# A helical minibinder against a hemerythrin-like protein

The binder covered a helical face of its target, a hemerythrin-like domain-containing protein from Eubacteriales. Leucines, a tryptophan and a methionine gave this surface a largely nonpolar character, interrupted by glycines and bordered by polar and basic side chains.

Target sequence: MINQIINKQHQEIKQIIRELREDIYEESEVSANSLWIALKIGTLNGIMQMHLKYEDDYLYPALLNDKENEKLSDIVSKFVEEMGDLAQVFKDYQQKYLRHPEDIKQNTKEFVNDTKQILDAIAVRVDCEEEELFKTIM

Starting binder, 74 residues: MKLTKKEKKKKKRKKRRKEIERLFKLLDEMEEEDSEIYSAGAIIIDSLIEPFGDEDDLREALIELQEEIEEEEE

Co-folded model of the target and the binder:
């Protein structure tokens, strides 16, 4: 049940990342598509917030109540810290680029590089969750 | 493998149109306060509103995107 919901959220996140990587591949098309890209990044942020809230409300409490597994508590604490760091990075990114999508046109190269970095960080985090959580739960 | 440039552009426009329609639907559902469907959609929409200013600004941005798609189809 919880694993199915997490997997669905992970697939949604991965799909948007794939689409955004395609959207920013050609720097010349980024300027013409700045509003569309801003919309998709905002959607990704919303899906990430939903995912984080689900983990905080359901997944992590369920895992931490299993007192037979102290290694799991360490893994969860690590994930909570990493998600907090990532959330702050994403917030700073949104303030820099997304309030005024026309600013993307003026800073296209920097926007593409920063967007690649945040997409990679999210993808690594999702992959780490799948690797660590599947091994622990299964 | 051999999608032409025109075919890729048409496929991209169709996908974008569907996404804009989905976001309008989510916005309308938030106004209806359907709690079972609302919770997931509300979080996504609330995260979109702030970058664009407010709900009216988000709707205006979506309308602008629809107009861009229609202009490309001429």
């Amino acid at each position: 049940m919880i694993n199915q919901i997490i997997n669905k959220q992970h697939q949604e996140i991965k799909q948007i990342i794939r689409e955004l990587r395609e959207d920013i591949y050609e720097e010349s098309e980024v300027s013409a598509n700045s509003l569309w890209i801003a919309l998709k990044i905002g959607t990704l942020n919303g899906i990430m917030q939903m995912h984080l809230k689900y983990e905080d409300d359901y997944l992590y409490p369920a895992l931490l109540n299993d007192k037979e597994n102290e290694k799991l508590s360490d893994i969860v604490s690590k994930f909570v810290e990493e998600m907090g760091d990532l959330a702050q990075v994403f917030k700073d990114y949104q303030q820099k680029y997304l309030r005024h999508p026309e600013d993307i046109k003026q800073n296209t190269k920097e926007f593409v590089n920063d967007t690649k970095q945040i997409l990679d960080a999210i993808a690594v985090r999702v992959d780490c969750e799948e690797e660590e959580l599947f091994k622990t739960i299964m | 493998m051999k999608l032409t440039k025109k075919e890729k552009k048409k496929k991209k426009r169709k996908k974008r149109r569907k996404e804009i329609e989905r976001l309008f639907k989510l916005l309308d559902e938030m106004e209806e306060e359907d709690s079972e469907i609302y919770s997931a959609g509300a979080i996504i929409i609330d995260s979109l509103i702030e970058p664009f200013g407010d709900e009216d600004d988000l709707r205006e941005a979506l309308i602008e995107l629809q107009e861009e798609i229609e202009e490309e189809e001429e």

The binder's first and third helices met target L35, W36 and L39, while its second ran from target M50, past G46 and G42, to L98 and R99. Each variant was made from the best design so far, termed the template, and compared with it. Nothing was measured: all structures were predicted, and every effect on binding was a computational judgement of the modelled interface.

## Around target L35 and W36

The first variant, E19Y+L65F, underperformed the starting design in silico. Binder E19 in helix 1 and L65 in helix 3 had both rested against target W36, with L65 also reaching L35. The variant could not be placed reliably on the target, so crowding of the tryptophan by two new rings remained a conjecture.

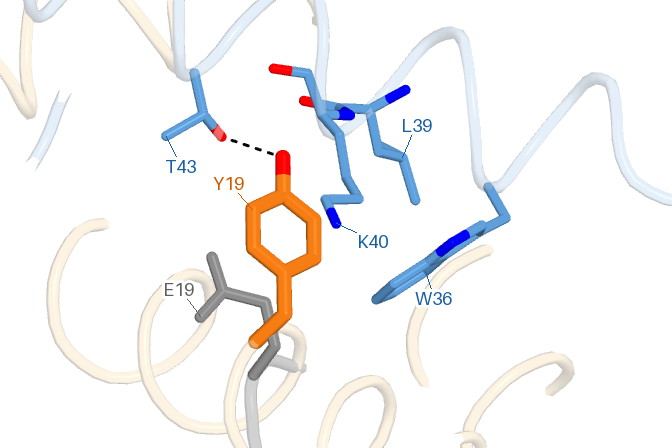
E19Y near target W36, L39, K40 and T43, with the old side chain in gray, the new one in orange and target residues in blue. Dashes in these pictures mark polar contacts in a single prediction; a bond that most other predictions lack is treated as absent in the text.

With K12M+L65I, predicted binding was essentially unchanged. Binder K12 had only grazed target D23, and methionine formed no lasting contact. Isoleucine at 65 retained target L35 and W36 and added L39, suggesting that an aliphatic side chain of the same size could serve. The template was kept.

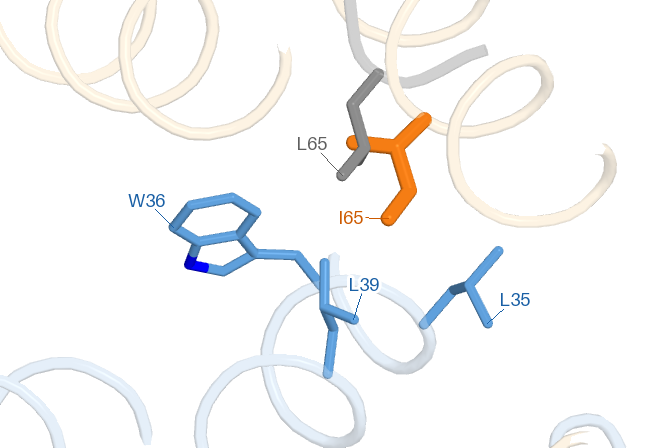
L65I beside target L35, W36 and L39.

E55S+E64K likewise left predicted affinity about where it was. Binder position 55 had no persistent target contact with either residue, and lysine at 64 merely brushed target L35, against which glutamate had lain. Neither that contact nor its negative charge appeared essential.

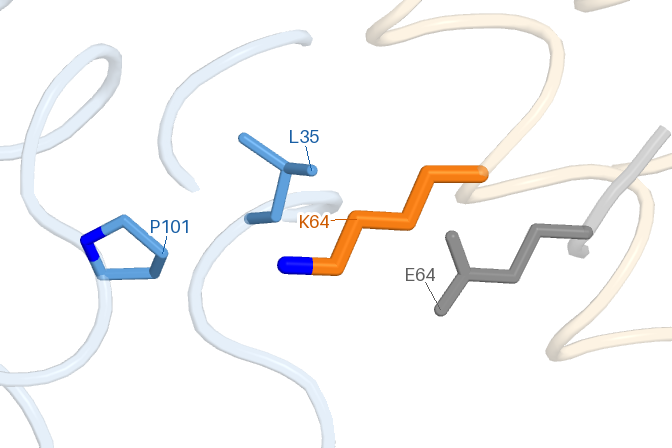
E64K with target L35 and P101.

## Along the binder's second helix

Predicted affinity increased greatly with S47G+P51G, which became the template. Binder S47 had skimmed target G42, N45, G46 and Q49, whereas G47 hydrogen-bonded to N45 through its backbone. Replacing P51 exchanged packing against target L98 for glancing contacts with N45, Q94, L98 and R99. Binder E50 also gained a hydrogen bond to target N45, although the salt bridge from binder K15 to target E19 disappeared. Removing the two side chains plausibly let helix 2 settle closer to the target, but their contributions were not separated.

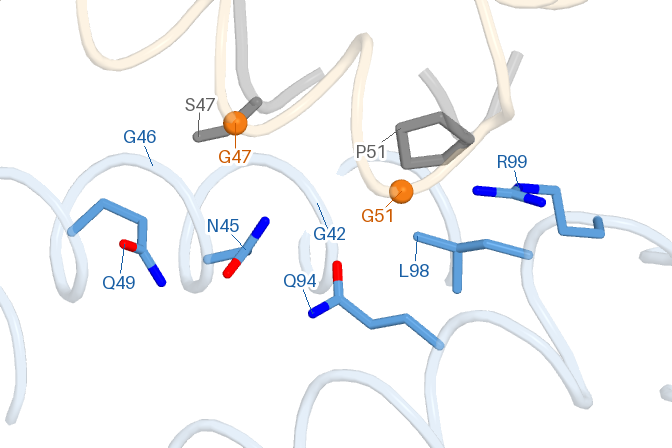
S47G+P51G opposite target G42, N45, G46 and L98.

F52L+L65M greatly reduced predicted binding. In the template, the ring of binder F52 had spanned target A38, L39 and L98, and L65 had met L35, W36 and L39. No dependable binding mode emerged for the variant. Leucine may have been too small to replace the ring, though the methionine could have shared responsibility.

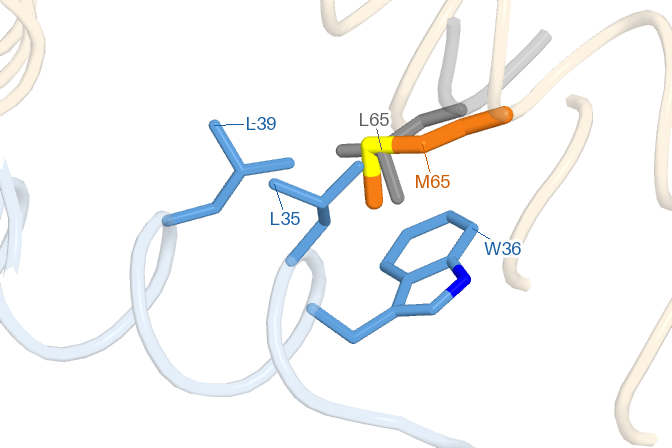
L65M near target L35, W36 and L39.

Y38P+I43F outperformed the template in silico and replaced it. Proline in the binder's loop gave up the contact of Y38 with target K53, but F43 reached that lysine while preserving isoleucine's contacts with Q49 and M50. Binder A40 also came against target M50, and F52 traded target L98 for L35. A broad ring probably suited the methionine and the aliphatic stem of the lysine, although stiffening of the loop by proline may also have helped.

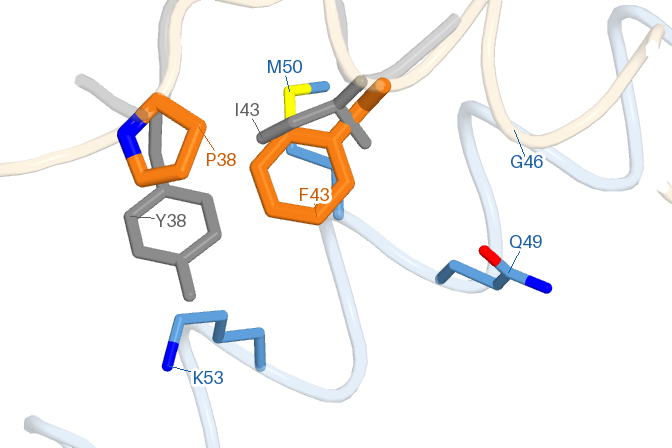
Y38P+I43F with target G46, Q49, M50 and K53.

For K14A+I44V, predicted binding showed no appreciable change, and the variant was set aside. Binder position 14 had no stable contact before or after. Valine at 44 lay against target T43 as isoleucine had, so the extra carbon seemed dispensable.

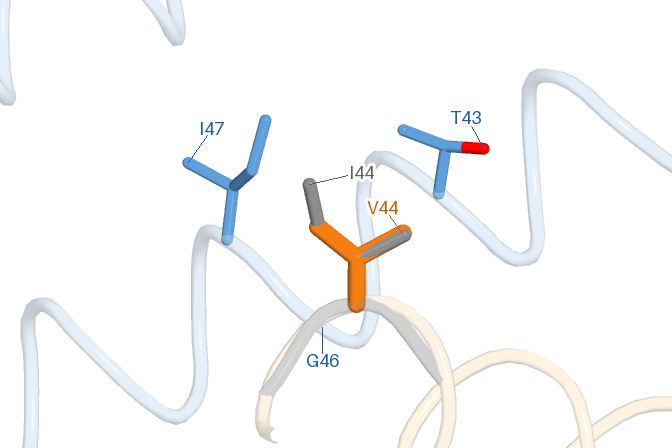
I44V facing target T43, G46 and I47.

Predicted binding improved with G41D+I44V, and both substitutions were carried forward. Binder V44 again met target T43, while F52 returned from target L35 to L98. Because I44V had made little difference alongside K14A, G41D was the likelier source of the gain. Neither glycine nor aspartate at 41 engaged the target, however, so direct contacts did not explain it. An effect on the conformation of helix 2 was one possibility.

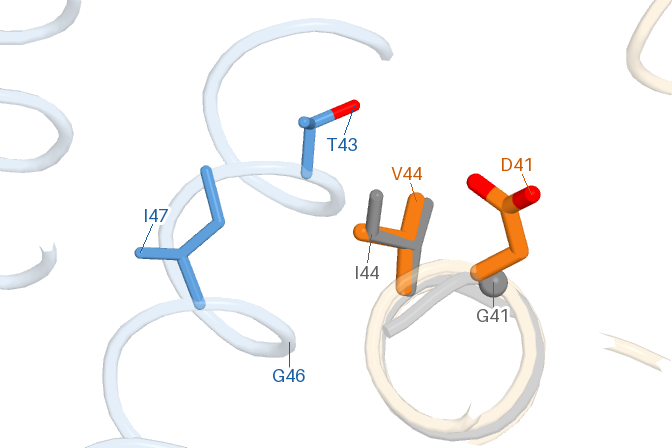
G41D+I44V near target T43, G46 and I47.

## The aromatic contacts and their neighbours

F43L+L65F produced a large decrease in predicted affinity. Leucine at 43 retained only target M50, losing Q49 and K53, while phenylalanine at 65 added L39 to L35 and W36. Binder I20 left target W36 and A40 left M50. New contacts from binder L48 to target T43, and a salt bridge from binder E68 to target K105, did not compensate. The lost reach at 43 was a plausible cause, but L65F had now appeared in two unfavorable variants.

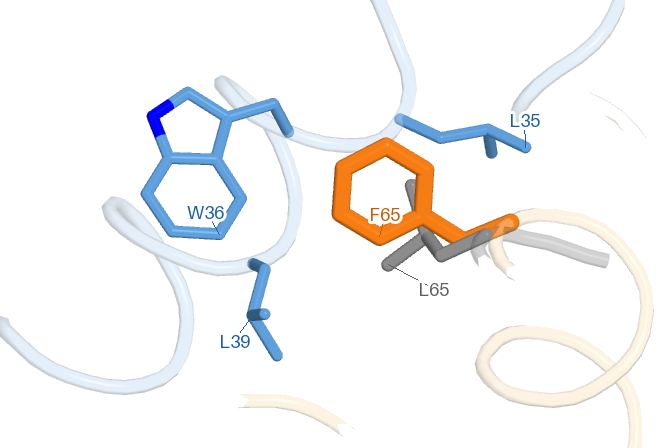
L65F beside target L35, W36 and L39.

Predicted binding also fell sharply with E50D+F52S. Binder E50 had hydrogen-bonded to target N45 and, through its backbone, to R99. The shorter aspartate instead formed a salt bridge with target K91, and binder G47 lost its bond to N45. Serine at 52 only skirted target L98 and R99, vacating the nonpolar patch of A38, L39 and L98. The new ion pair apparently could not offset these combined losses.

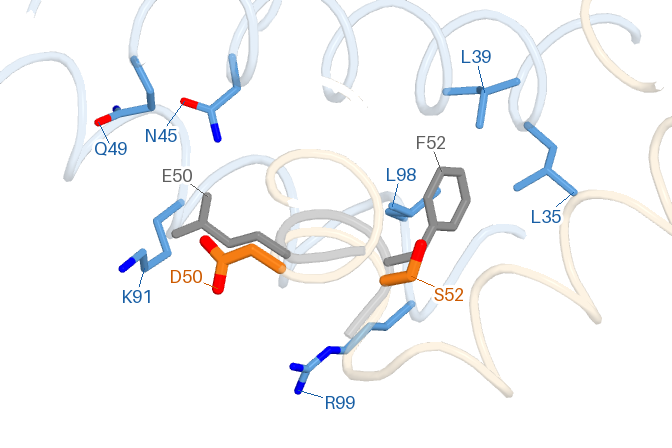
E50D+F52S with target L39, N45, K91, L98 and R99.

## The margins of the interface

V44H+E64V performed comparably to the template in silico and was not adopted. Histidine at 44 kept the contact with target T43 and added a hydrogen bond to it, while valine replaced glutamate against target L35. The extra bond brought no evident benefit, perhaps because such polar groups are already well satisfied by water.

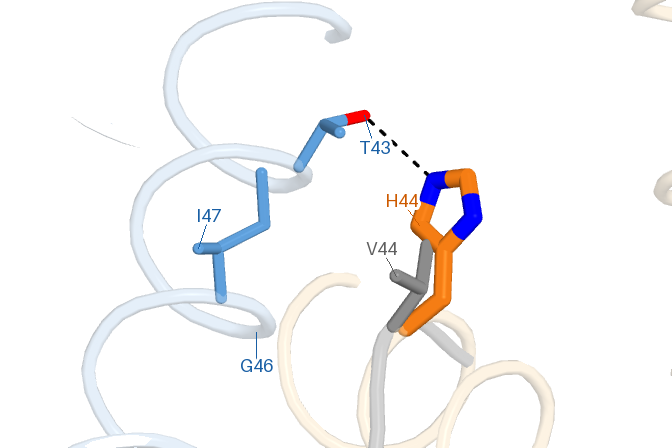
V44H facing target T43, G46 and I47.

R13F+Q66L made no real difference to predicted affinity. These binder positions, in helices 1 and 3, lacked sustained target contacts in both designs, so the added hydrophobic surface had no partner to bury it.

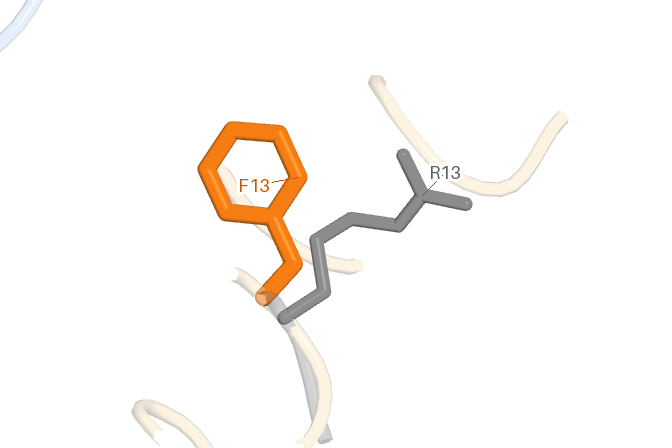
R13F, with no target residue close enough to be drawn.

## Target N45, L39 and the surrounding face

Predicted affinity decreased with E50M+L65M. Methionine at 50 preserved the backbone bond to target R99 but lacked the carboxylate that had bonded to N45. Although M65 added target L39 to L35 and W36, binder L62 lost L39 and F52 lost L98. Either the missing hydrogen bond or the rearranged packing could have accounted for the result.

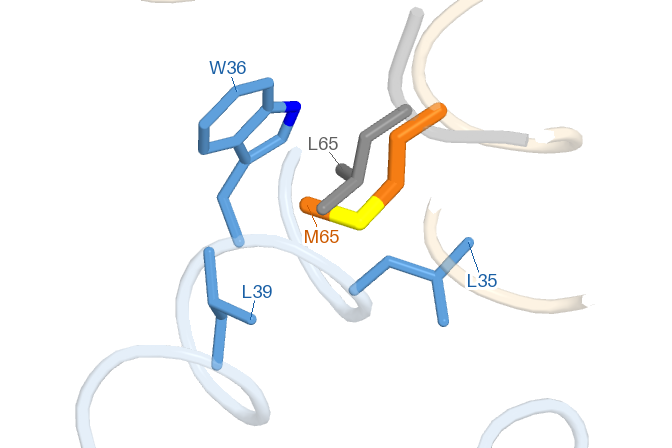
L65M with target L35, W36 and L39.

L48D+E50V underperformed by a wide margin in silico. Binder L48 had covered target L39 and G42, and E50 had bonded to N45 and R99. Neither replacement held a contact, and the binder adopted a different pose. Burying aspartate against a nonpolar surface would be costly, and valine could not supply a side-chain hydrogen bond, so both may have promoted the move.

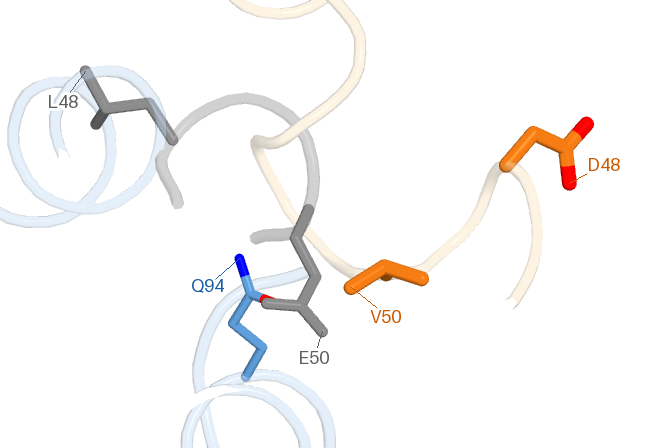
L48D+E50V near target Q94, with the old binder laid onto the new pose.

R16W+G47S reduced predicted binding. Tryptophan at 16 touched target N33 and W36 but lost arginine's hydrogen bond to N33. The restored S47 bonded to target N45 and to the backbone of G42 and G46. Elsewhere, binder K12 paired with target D23, R13 bonded to N33 and F43 met G46, whereas I20 lost W36 and E50 lost N45. Additional polar contacts thus did not ensure a better prediction. As in the earlier glycine variant, the E50 bond to N45 accompanied glycine rather than serine at 47, although R16W confounded the comparison.

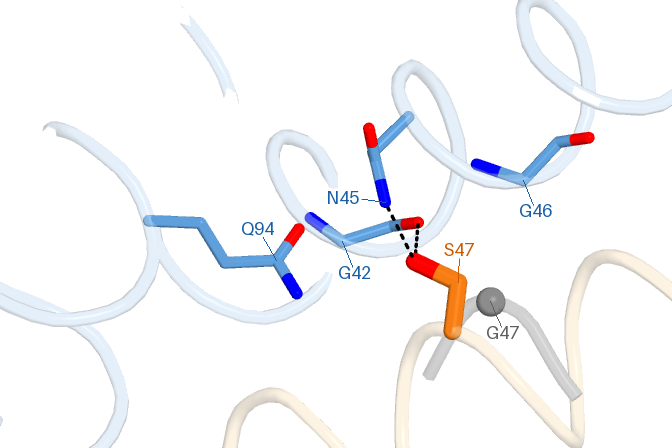
G47S opposite target G42, N45 and G46.

With K12H+L62R, predicted affinity decreased. Histidine lost only the marginal contact of binder K12 with target N33, whereas arginine abandoned the packing of L62 against target L39. Binder E68 gained contacts with target N33 and L35, including a hydrogen bond to the latter's backbone. Since position 12 had tolerated methionine, placing a charge at the nonpolar position 62 was the more probable liability.

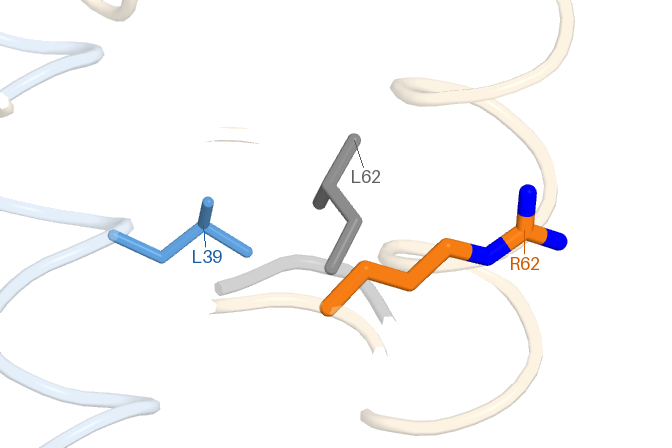
L62R beside target L39.

E50K+G51V underperformed the template in silico. Lysine at 50 made only fleeting contacts with target N45, Q94 and R99, losing both hydrogen bonds and bringing a like charge near the arginine. Valine at 51 pressed against target G42 and L98, while binder F52 shifted from L98 to L35 and G47 lost its bond to N45. The added bulk may have held helix 2 away, though its effect could not be distinguished from the charge reversal.

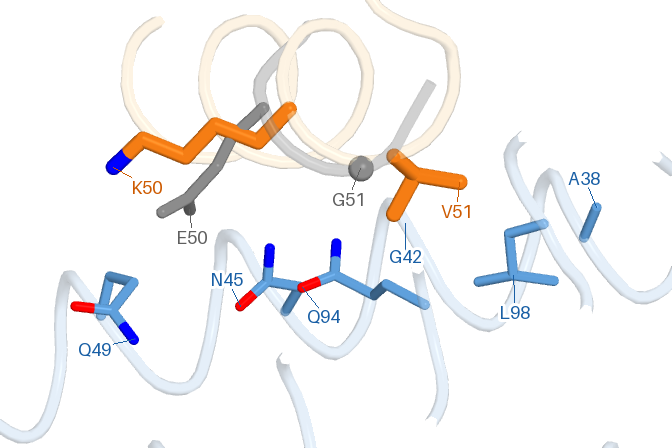
E50K+G51V with target G42, N45, Q94 and L98.

A40G+E68Q left predicted binding effectively unaltered. Removing the methyl group of binder A40 loosened its contact with target M50. Binder E68 had been only lightly associated with target L35 and W36, and glutamine remained so with W36. Neither side chain seemed to contribute much.

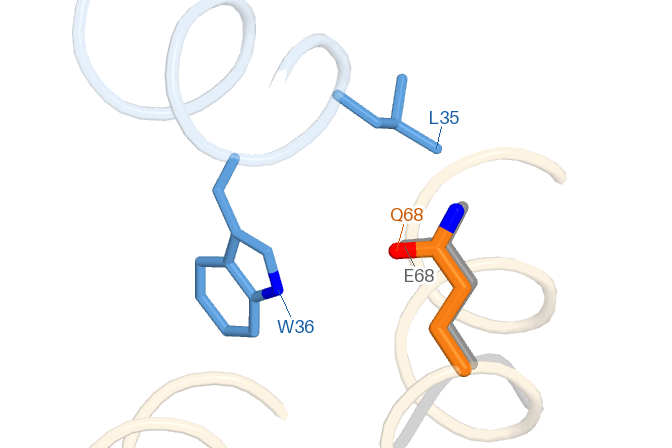
E68Q near target L35 and W36.

## The interface as a whole

The best design carried Y38P+G41D+I43F+I44V+S47G+P51G. It far outperformed the starting binder in silico, and its interface was predicted with confidence.

Final binder: MKLTKKEKKKKKRKKRRKEIERLFKLLDEMEEEDSEIPSADAFVIDGLIEGFGDEDDLREALIELQEEIEEEEE

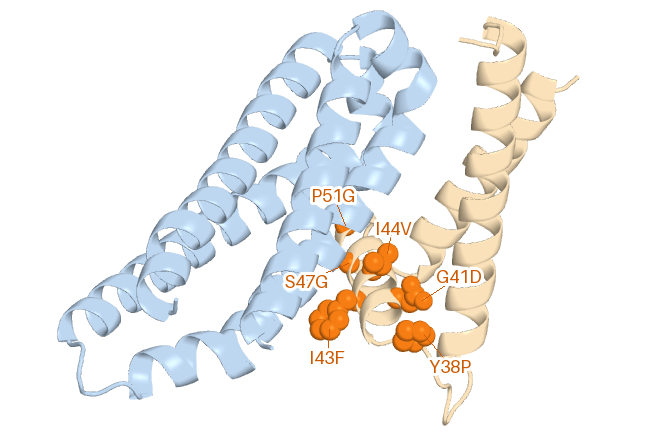
The final complex, with the target in pale blue, the binder in pale orange and side chains that differ from the start as orange spheres.

Because substitutions came in pairs, preferences at single positions remained inferences. The predictions favored a nonpolar core on target L39, supplied by binder L23, L48, L62 and F52, whose ring also reached target A38 and L98. Binder R16, I20 and a leucine or isoleucine at 65 covered target W36, and F43 spanned target Q49, M50 and K53. Between these patches, the predictions favored glycine at binder 47 and 51, with glutamate at 50, an arrangement that satisfied target N45 and R99. Binder P38 and D41 accompanied gains without lasting target contacts, while positions 40, 44 and 64 were permissive.

The predictions argued against charges at binder 48 or 62, smaller residues at 43 or 52, added side chains at 47 or 51, replacement of E50, and phenylalanine or methionine at 65. Overall, they favored close nonpolar packing around the hydrogen bonds to target N45 over additional polar contacts at the rim.